Q: An exposed phenylalanine lies beside a largely helical patch on the target, a protein from Loa loa containing the DB domain of unknown function. The binder is a 68-residue minibinder.

Target: MLVVPGLSIHPLSQFFSVCGTVDAEFAPCVQKEIADQIFYDCCKLYIKPECHELCRYETNRDMAQLLLLEIFHTKKCSLDNVPAVLYCASQNRDNRLCCRQFGLTSGKLGVRREFLRMCDPFHFYIPMLRDYDFVCLSNWNIIMYCHHGGLMY

Starting binder: MSKNLSPEALKIFRELMDLLEELAITKDEKEREEIKKKFREVIKEAKEKKLPSEYIKGFESLFKSFLQ

Here is the predicted structure of the unmutated complex.
Amino acid sequence: MLVVPGLSIHPLSQFFSVCGTVDAEFAPCVQKEIADQIFYDCCKLYIKPECHELCRYETNRDMAQLLLLEIFHTKKCSLDNVPAVLYCASQNRDNRLCCRQFGLTSGKLGVRREFLRMCDPFHFYIPMLRDYDFVCLSNWNIIMYCHHGGLMY
Amino acid sequence: MSKNLSPEALKIFRELMDLLEELAITKDEKEREEIKKKFREVIKEAKEKKLPSEYIKGFESLFKSFLQ
Repeated sequence: MLVVPGLSIHPLSQFFSVCGTVDAEFAPCVQKEIADQIFYDCCKLYIKPECHELCRYETNRDMAQLLLLEIFHTKKCSLDNVPAVLYCASQNRDNRLCCRQFGLTSGKLGVRREFLRMCDPFHFYIPMLRDYDFVCLSNWNIIMYCHHGGLMY
Repeated sequence: MSKNLSPEALKIFRELMDLLEELAITKDEKEREEIKKKFREVIKEAKEKKLPSEYIKGFESLFKSFLQ
């Protein structure tokens, strides 16, 4: 039951968690390399090459924010492409439960709705993005973590 | 795109992003001006430390969208 100090941590606890569920903190069932390829292949069909750098499950907050900054403000990719990127990331799954668990509903007025729409792009129209929608994009890492965790193979 | 940013560069760029997030949700004009002033100070610091200019230009472009 308790982990003994000084021993290898948690091989046994891994056996009790089913991937992609609340109990596993939405740990993904699909390995990142495979997930990224699925995402990228969708983007190749629907999104111009200039935006394809968005088409990976980047879950580090700093790297995700800098990726978005570089793509949208220093390159020719526009915010108009965000709904298509999110559709490809989600693979038509509703990942709002994961996004909620990781705090996209925390405290900031109005920001919670914008975050949740990004976690279920199949069921919600994502309108033309405005400045406050960038705040939702500043949590791109959580959105990508949850879409990756929602993949089933 | 460069993936080899120093810890100092990441810290400064994180501060810039946090200021833009705060500006996006702040309605009081006096508070907004203080945030803008701080943003300009951090941008100046980033330039003095010669952090990658493509990111600095990205932050300046995004900041411009909040000046309306």

How do they meet?

A: The binder's first and third helices lie across that phenylalanine, F134, and the target helix carrying R61, Q65, L66, L69 and H73. All structures and outcomes here are computed, not measured. Each step mutates the best binder so far, called the reference.

Q: The first step combines M1Y, L5F and F13W. M1 rests on the target's L67 and E70, F13 meets its L66, and L5 grazes L66. How does this compare with the reference?

A: It probably underperforms. No reliable pose emerges, perhaps because the larger rings crowd the target helix.

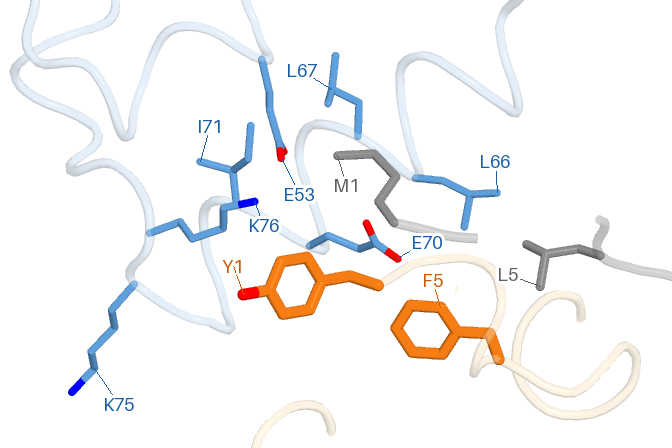
M1Y and L5F near target L66, L67 and E70, with old side chains gray, new ones orange and target residues blue. Throughout, dashed lines are the polar contacts of just the one model drawn; the text follows the consensus of the predictions, so the two can differ.

Q: Next come S2M, E54V, F59M and L62I. S2 has no stable partner, E54 brushes the target's T74, F59 covers L66 and L69, and L62 meets F134. Gain or loss?

A: A predicted gain, and the new reference. M2 reaches the target's M63, V54 lies against T74, M59 keeps L69, and I62 touches H73 and F134. Added nonpolar contact may help, though no mutation can be credited alone.

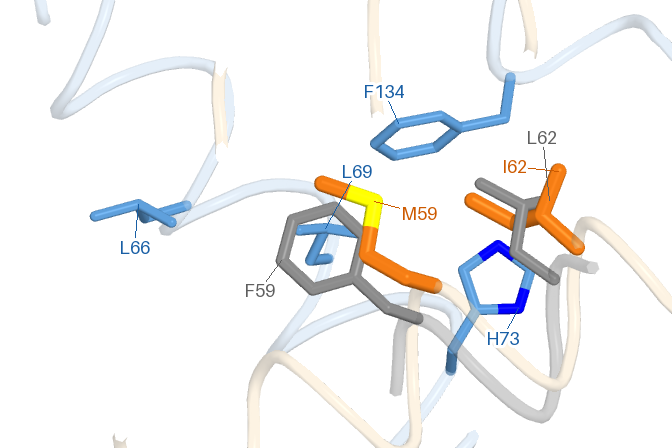
L62I and F59M with target L66, L69, H73 and F134.

Q: I62L restores leucine where isoleucine touches the target's H73 and F134. Upgrade or downgrade?

A: A sideways move in the predictions, so I62 stays. Leucine keeps those partners and adds L69. Either shape seems to fit, suggesting the previous gain arose elsewhere.

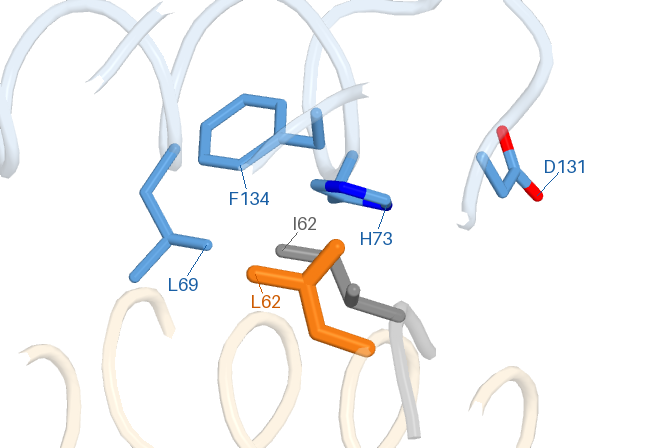
I62L with target L69, H73 and F134.

Q: Take F13L, I25M, Y55I and I62S. F13 and Y55 lean on the target's L66, I25 on L109, and I62 on H73 and F134. Beneficial, detrimental or neutral?

A: Predicted to be strongly detrimental, with no dependable pose. Shrinking both aromatics and putting serine against F134 plausibly strips away nonpolar cover.

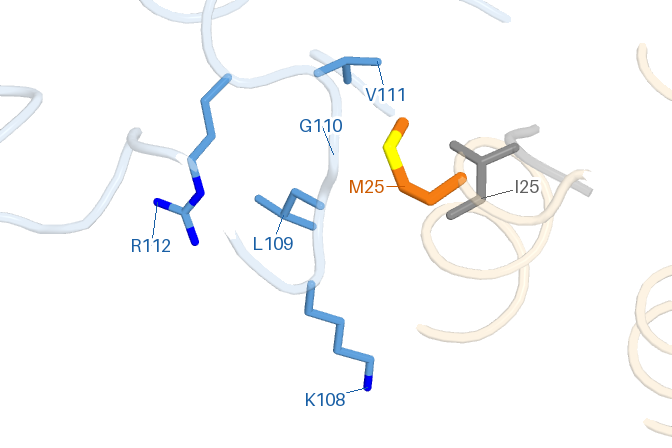
I25M beside target K108, L109 and G110.

Q: Where does D18Y, I25W and V54L rank? D18 skims the target's R61, I25 touches L109, and V54 meets T74.

A: Below the reference, as modelled. W25 hydrogen-bonds to the target's G110 backbone and lies against R112 and F115, L54 keeps T74, and Y18 finds no lasting partner. The new contacts do not explain the decline, though removing an acid near R61 might.

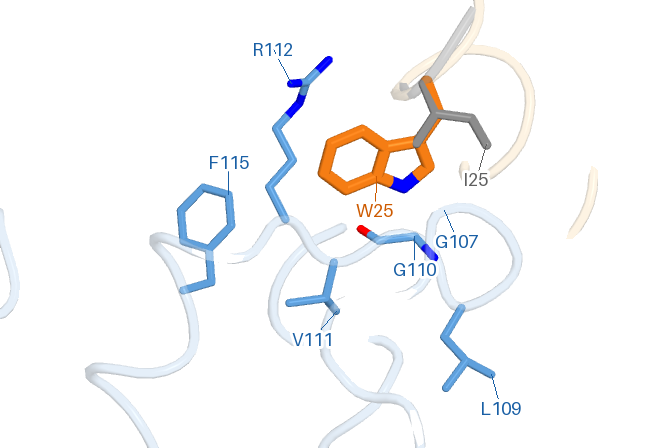
I25W near target G110, R112 and F115, with the old binder laid onto the new pose.

Q: Evaluate R14Q, L20Y, Y55V and I62H. R14 sits near the target's similarly charged R61, L20 grazes V135, Y55 meets L66, and I62 touches H73 and F134.

A: It probably falls far short of the reference, and its placement is uncertain. Lost bulk at 55 or polarity at 62 could contribute, but the causes cannot be separated.

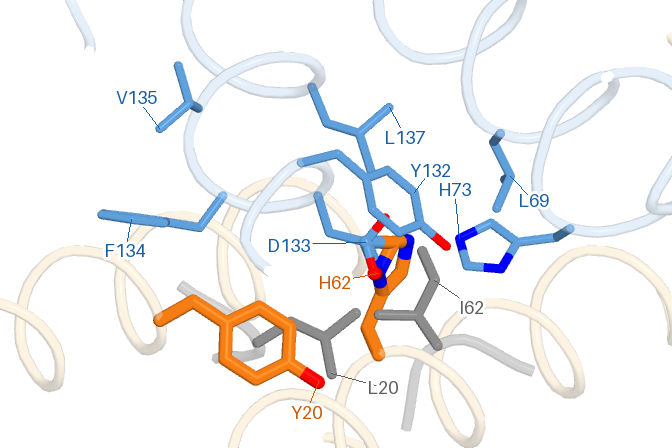
I62H and L20Y with target H73, F134 and V135.

Q: Is V42A, S61E and F66V a gain or a loss? V42, on the second helix, has no regular target contact, S61 brushes the target's H73, and F66 rests on Y132.

A: A large predicted gain, which becomes the reference. E61 hydrogen-bonds to H73, while A42 and V66 hold no steady contacts. The binder's L5 now meets the target's L66, and its F13 and R14 engage Q65. The longer acid may help seat the whole binder, though its share is not isolated.

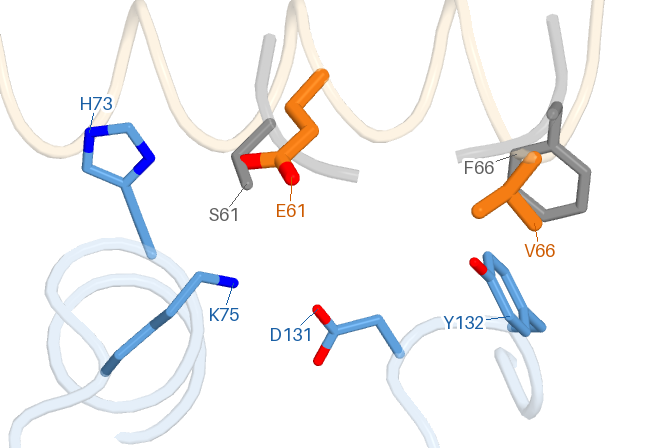
S61E and F66V with target H73, D131 and Y132.

Q: Now F13W, M17L, Y55F and K57V. F13 spans the target's Q65, L66 and L69, M17 touches Q65, Y55 covers L66 and L69, and K57 has no fixed partner. Upgrade or downgrade?

A: A steep predicted downgrade, without a trustworthy pose. Tryptophan at 13 again accompanies a loss and may be too bulky, but it is never tested alone.

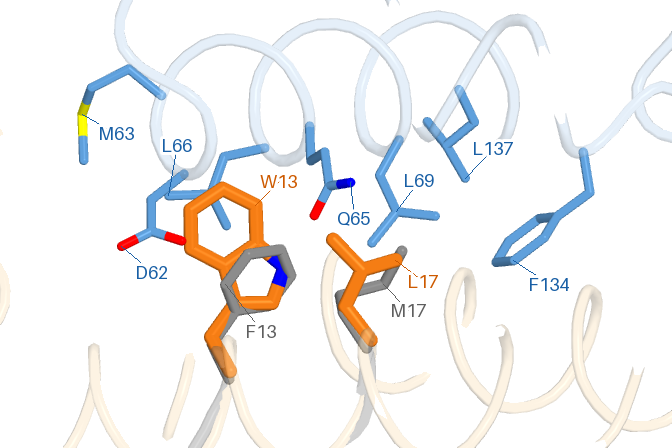
F13W and M17L, laid onto the earlier design's pose, near target Q65, L66 and L69.

Q: Which label fits E21M? E21 forms a salt bridge with the target's R61, hydrogen-bonds to Q65 and touches F134.

A: Detrimental, by prediction. Methionine only skims L109 and S138, and the binder's R14 loses its bond to Q65. The carboxylate probably organizes this polar cluster in a way a nonpolar chain cannot.

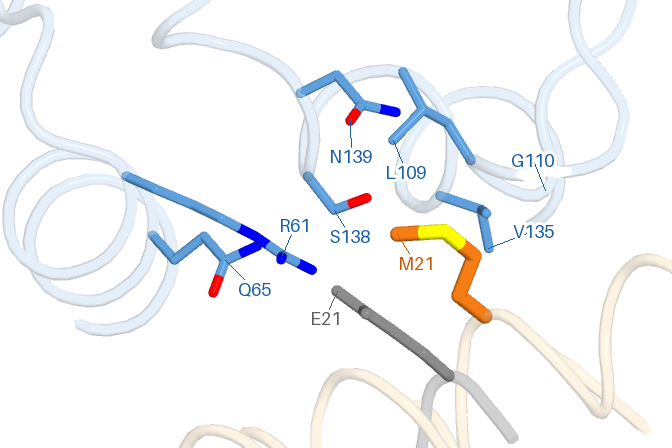
E21M with target R61, Q65, L109 and S138.

Q: How does E21M rank alongside M2Q, R14S and I62K? Besides E21's contacts, M2 touches the target's M63 and L66, R14 pairs with D62 and Q65, and I62 meets F134 and L137.

A: Far below the reference in the predictions, with no convincing pose. Dismantling the polar cluster while placing a charge against nonpolar residues likely compounds the damage.

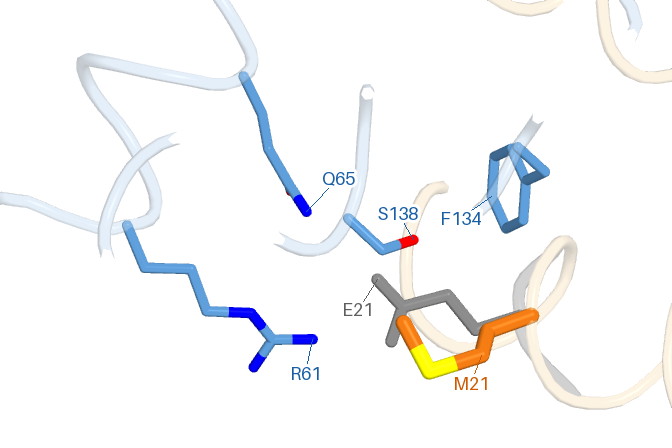
E21M, laid onto the earlier design's pose, near target R61, Q65 and F134.

Q: Evaluate E21D, I25L and G58V. E21 holds the target's R61 and Q65, I25 meets L109, and G58 lies just within reach of L69 and H73.

A: It probably underperforms badly, and no pose is dependable. Aspartate may be too short, or valine may crowd the space that glycine leaves.

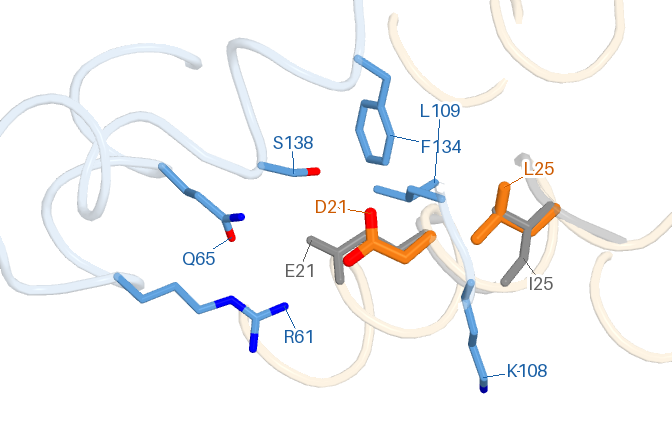
E21D and I25L, laid onto the earlier design's pose, near target R61, Q65 and L109.

Q: What about D18E, E21D, I25R and I62L? D18 and E21 both pair with the target's R61, I25 touches L109, and I62 meets F134 and L137. Gain or loss?

A: Seemingly a heavy loss. Neither new acid holds R61, and D21 merely brushes G107 and S138. R25 rests on G107, while L62 keeps its partners. Both acids retain their charge, so reach and geometry appear to matter too.

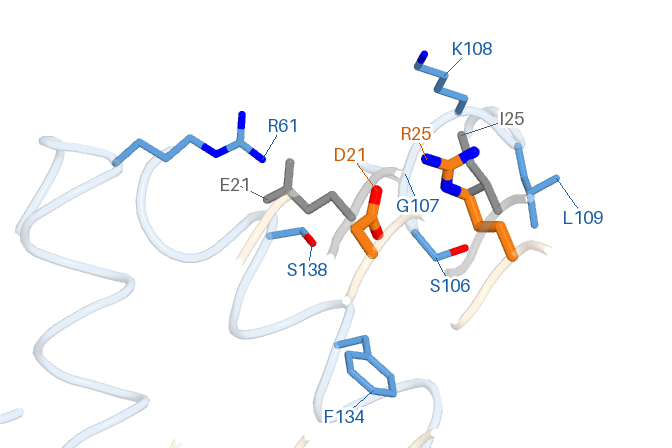
E21D and I25R with target R61, G107 and S138.

Q: K57E reverses a third-helix charge that has no steady target partner. Upgrade or downgrade?

A: A predicted upgrade, carried forward as the reference. E57 lies against the target's H73 and hydrogen-bonds to it, joining the binder's E61. Histidine can donate a hydrogen bond to a carboxylate, which likely explains the benefit.

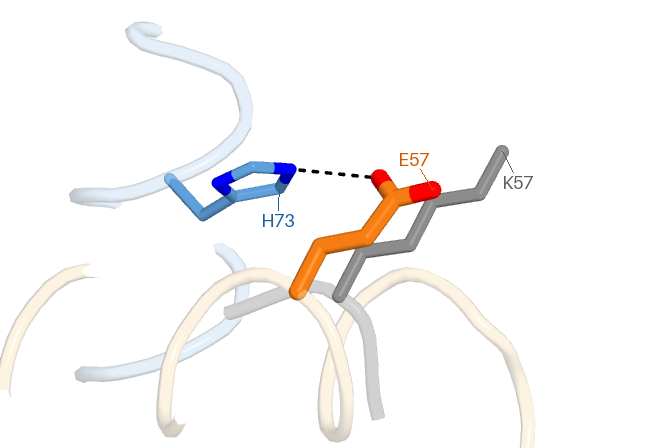
K57E beside target H73.

Q: Choose a label for K64E, V66L and L67I. K64 has no lasting contact, V66 now touches the target's D131, and the binder's L67 grazes F134.

A: Neutral, as computed, so the reference stays. None of the new residues holds a target contact, and the binder's E21 and I25 lose L109. This end of the helix seems tolerant.

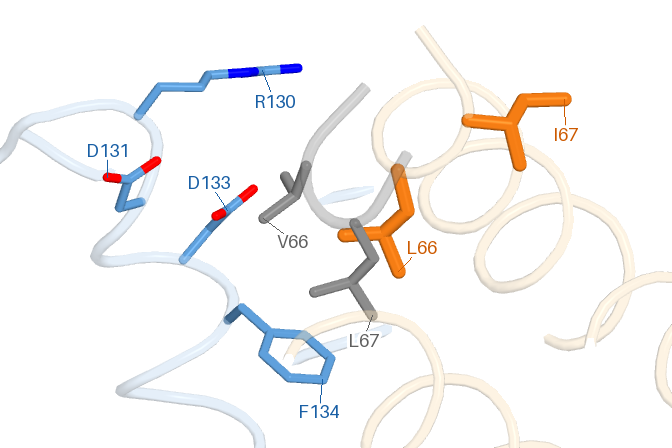
V66L and L67I near target D131 and F134.

Q: Where does E61K rank? E61 hydrogen-bonds to the target's H73.

A: Far below the reference, as predicted. K61 lies against Y132 instead, and the binder's M59 loses the target's L69. Losing the bond probably unsettles the third helix, and the target's nearby K75 may repel lysine.

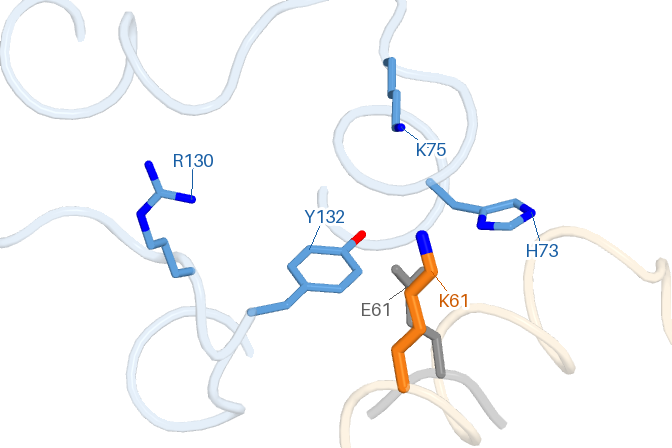
E61K with target H73, K75 and Y132.

Q: Evaluate A24V, E57S and E61K. A24 touches the target's F134, and both glutamates bond to H73.

A: It probably does much worse than the reference. V24 keeps F134, but S57 has no stable partner and K61 only brushes H73. Leaving the histidine without either acid is the likely cost.

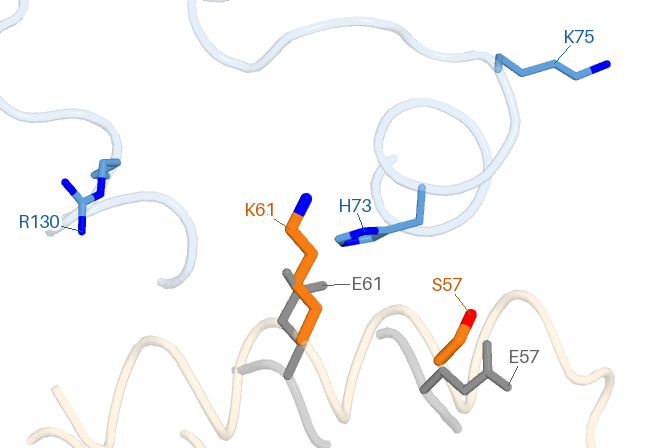
E61K and E57S near target H73 and K75.

Q: Gain or loss for F13V, R14D, I62L and V66K? F13 spans the target's Q65, L66 and L69, R14 pairs with D62 and Q65, I62 meets F134 and L137, and V66 touches D131.

A: Seemingly a large loss, with no reliable placement. I62L was harmless earlier, so likelier causes are the missing ring at 13 and an acid facing D62.

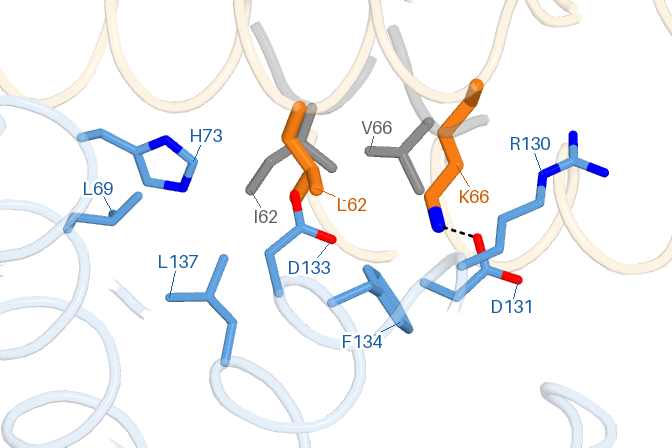
I62L and V66K with target D131, F134 and L137.

Q: Is F13L alone an upgrade or a downgrade? The ring covers the target's Q65, L66 and L69.

A: A major predicted downgrade. Leucine just grazes L66. Being nonpolar is apparently insufficient, and phenylalanine's broad face seems needed to span this patch.

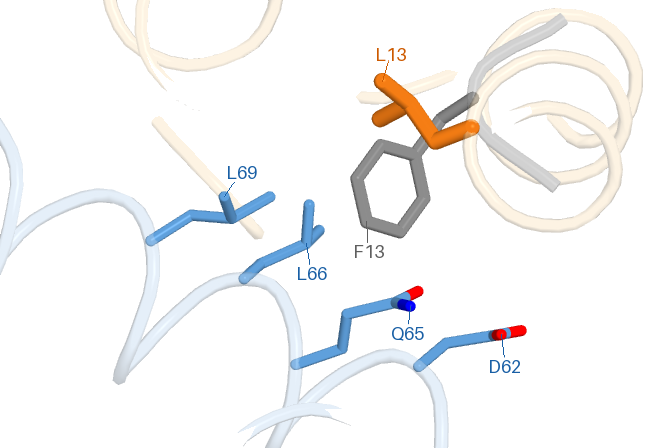
F13L with target Q65, L66 and L69.

Q: Which label suits R14L? R14 lies against the target's R61 despite their like charges, forms a salt bridge with D62 and hydrogen-bonds to Q65.

A: Strongly detrimental in the predictions, with no credible pose. Arginine's polar bonds probably outweigh any repulsion from R61, and leucine cannot make them.

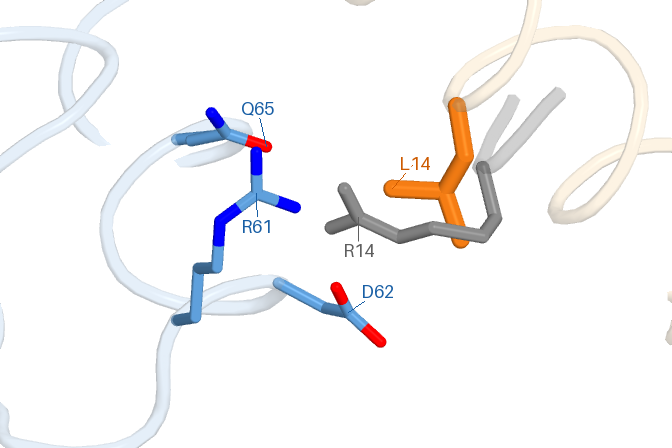
R14L with target R61, D62 and Q65.

Q: Which design comes out best overall?

A: The one carrying S2M, V42A, E54V, K57E, F59M, S61E, L62I and F66V. It is predicted to bind far better than the start, with a confidently modelled interface.

Final binder: MMKNLSPEALKIFRELMDLLEELAITKDEKEREEIKKKFREAIKEAKEKKLPSVYIEGMEEIFKSVLQ

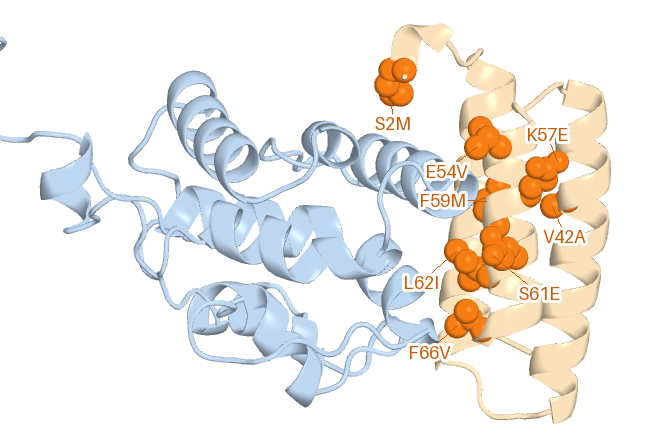
The whole final complex, with the target pale blue, the binder pale orange and side chains that differ from the start as orange spheres.

Q: What does this target want from a binder?

A: On the first helix, the predictions favor phenylalanine at 13 over the target's Q65, L66 and L69, arginine at 14 for D62 and Q65, and glutamate at 21 for R61 and Q65. The binder's D18 also pairs with R61, though it is never changed alone.

On the third helix, they favor glutamates at 57 and 61 for the target's H73, and isoleucine or leucine at 62 against F134. The binder's Y55 and M59 cover the target's L66 and L69, with less direct evidence for their importance. Positions 64, 66 and 67 appear more forgiving.

The clearest things to avoid are leucine at 13 or 14, methionine at 21 and lysine at 61. Tryptophan at 13, aspartate at 21 and polar residues at 62 also accompany predicted losses, but only in combination with other mutations.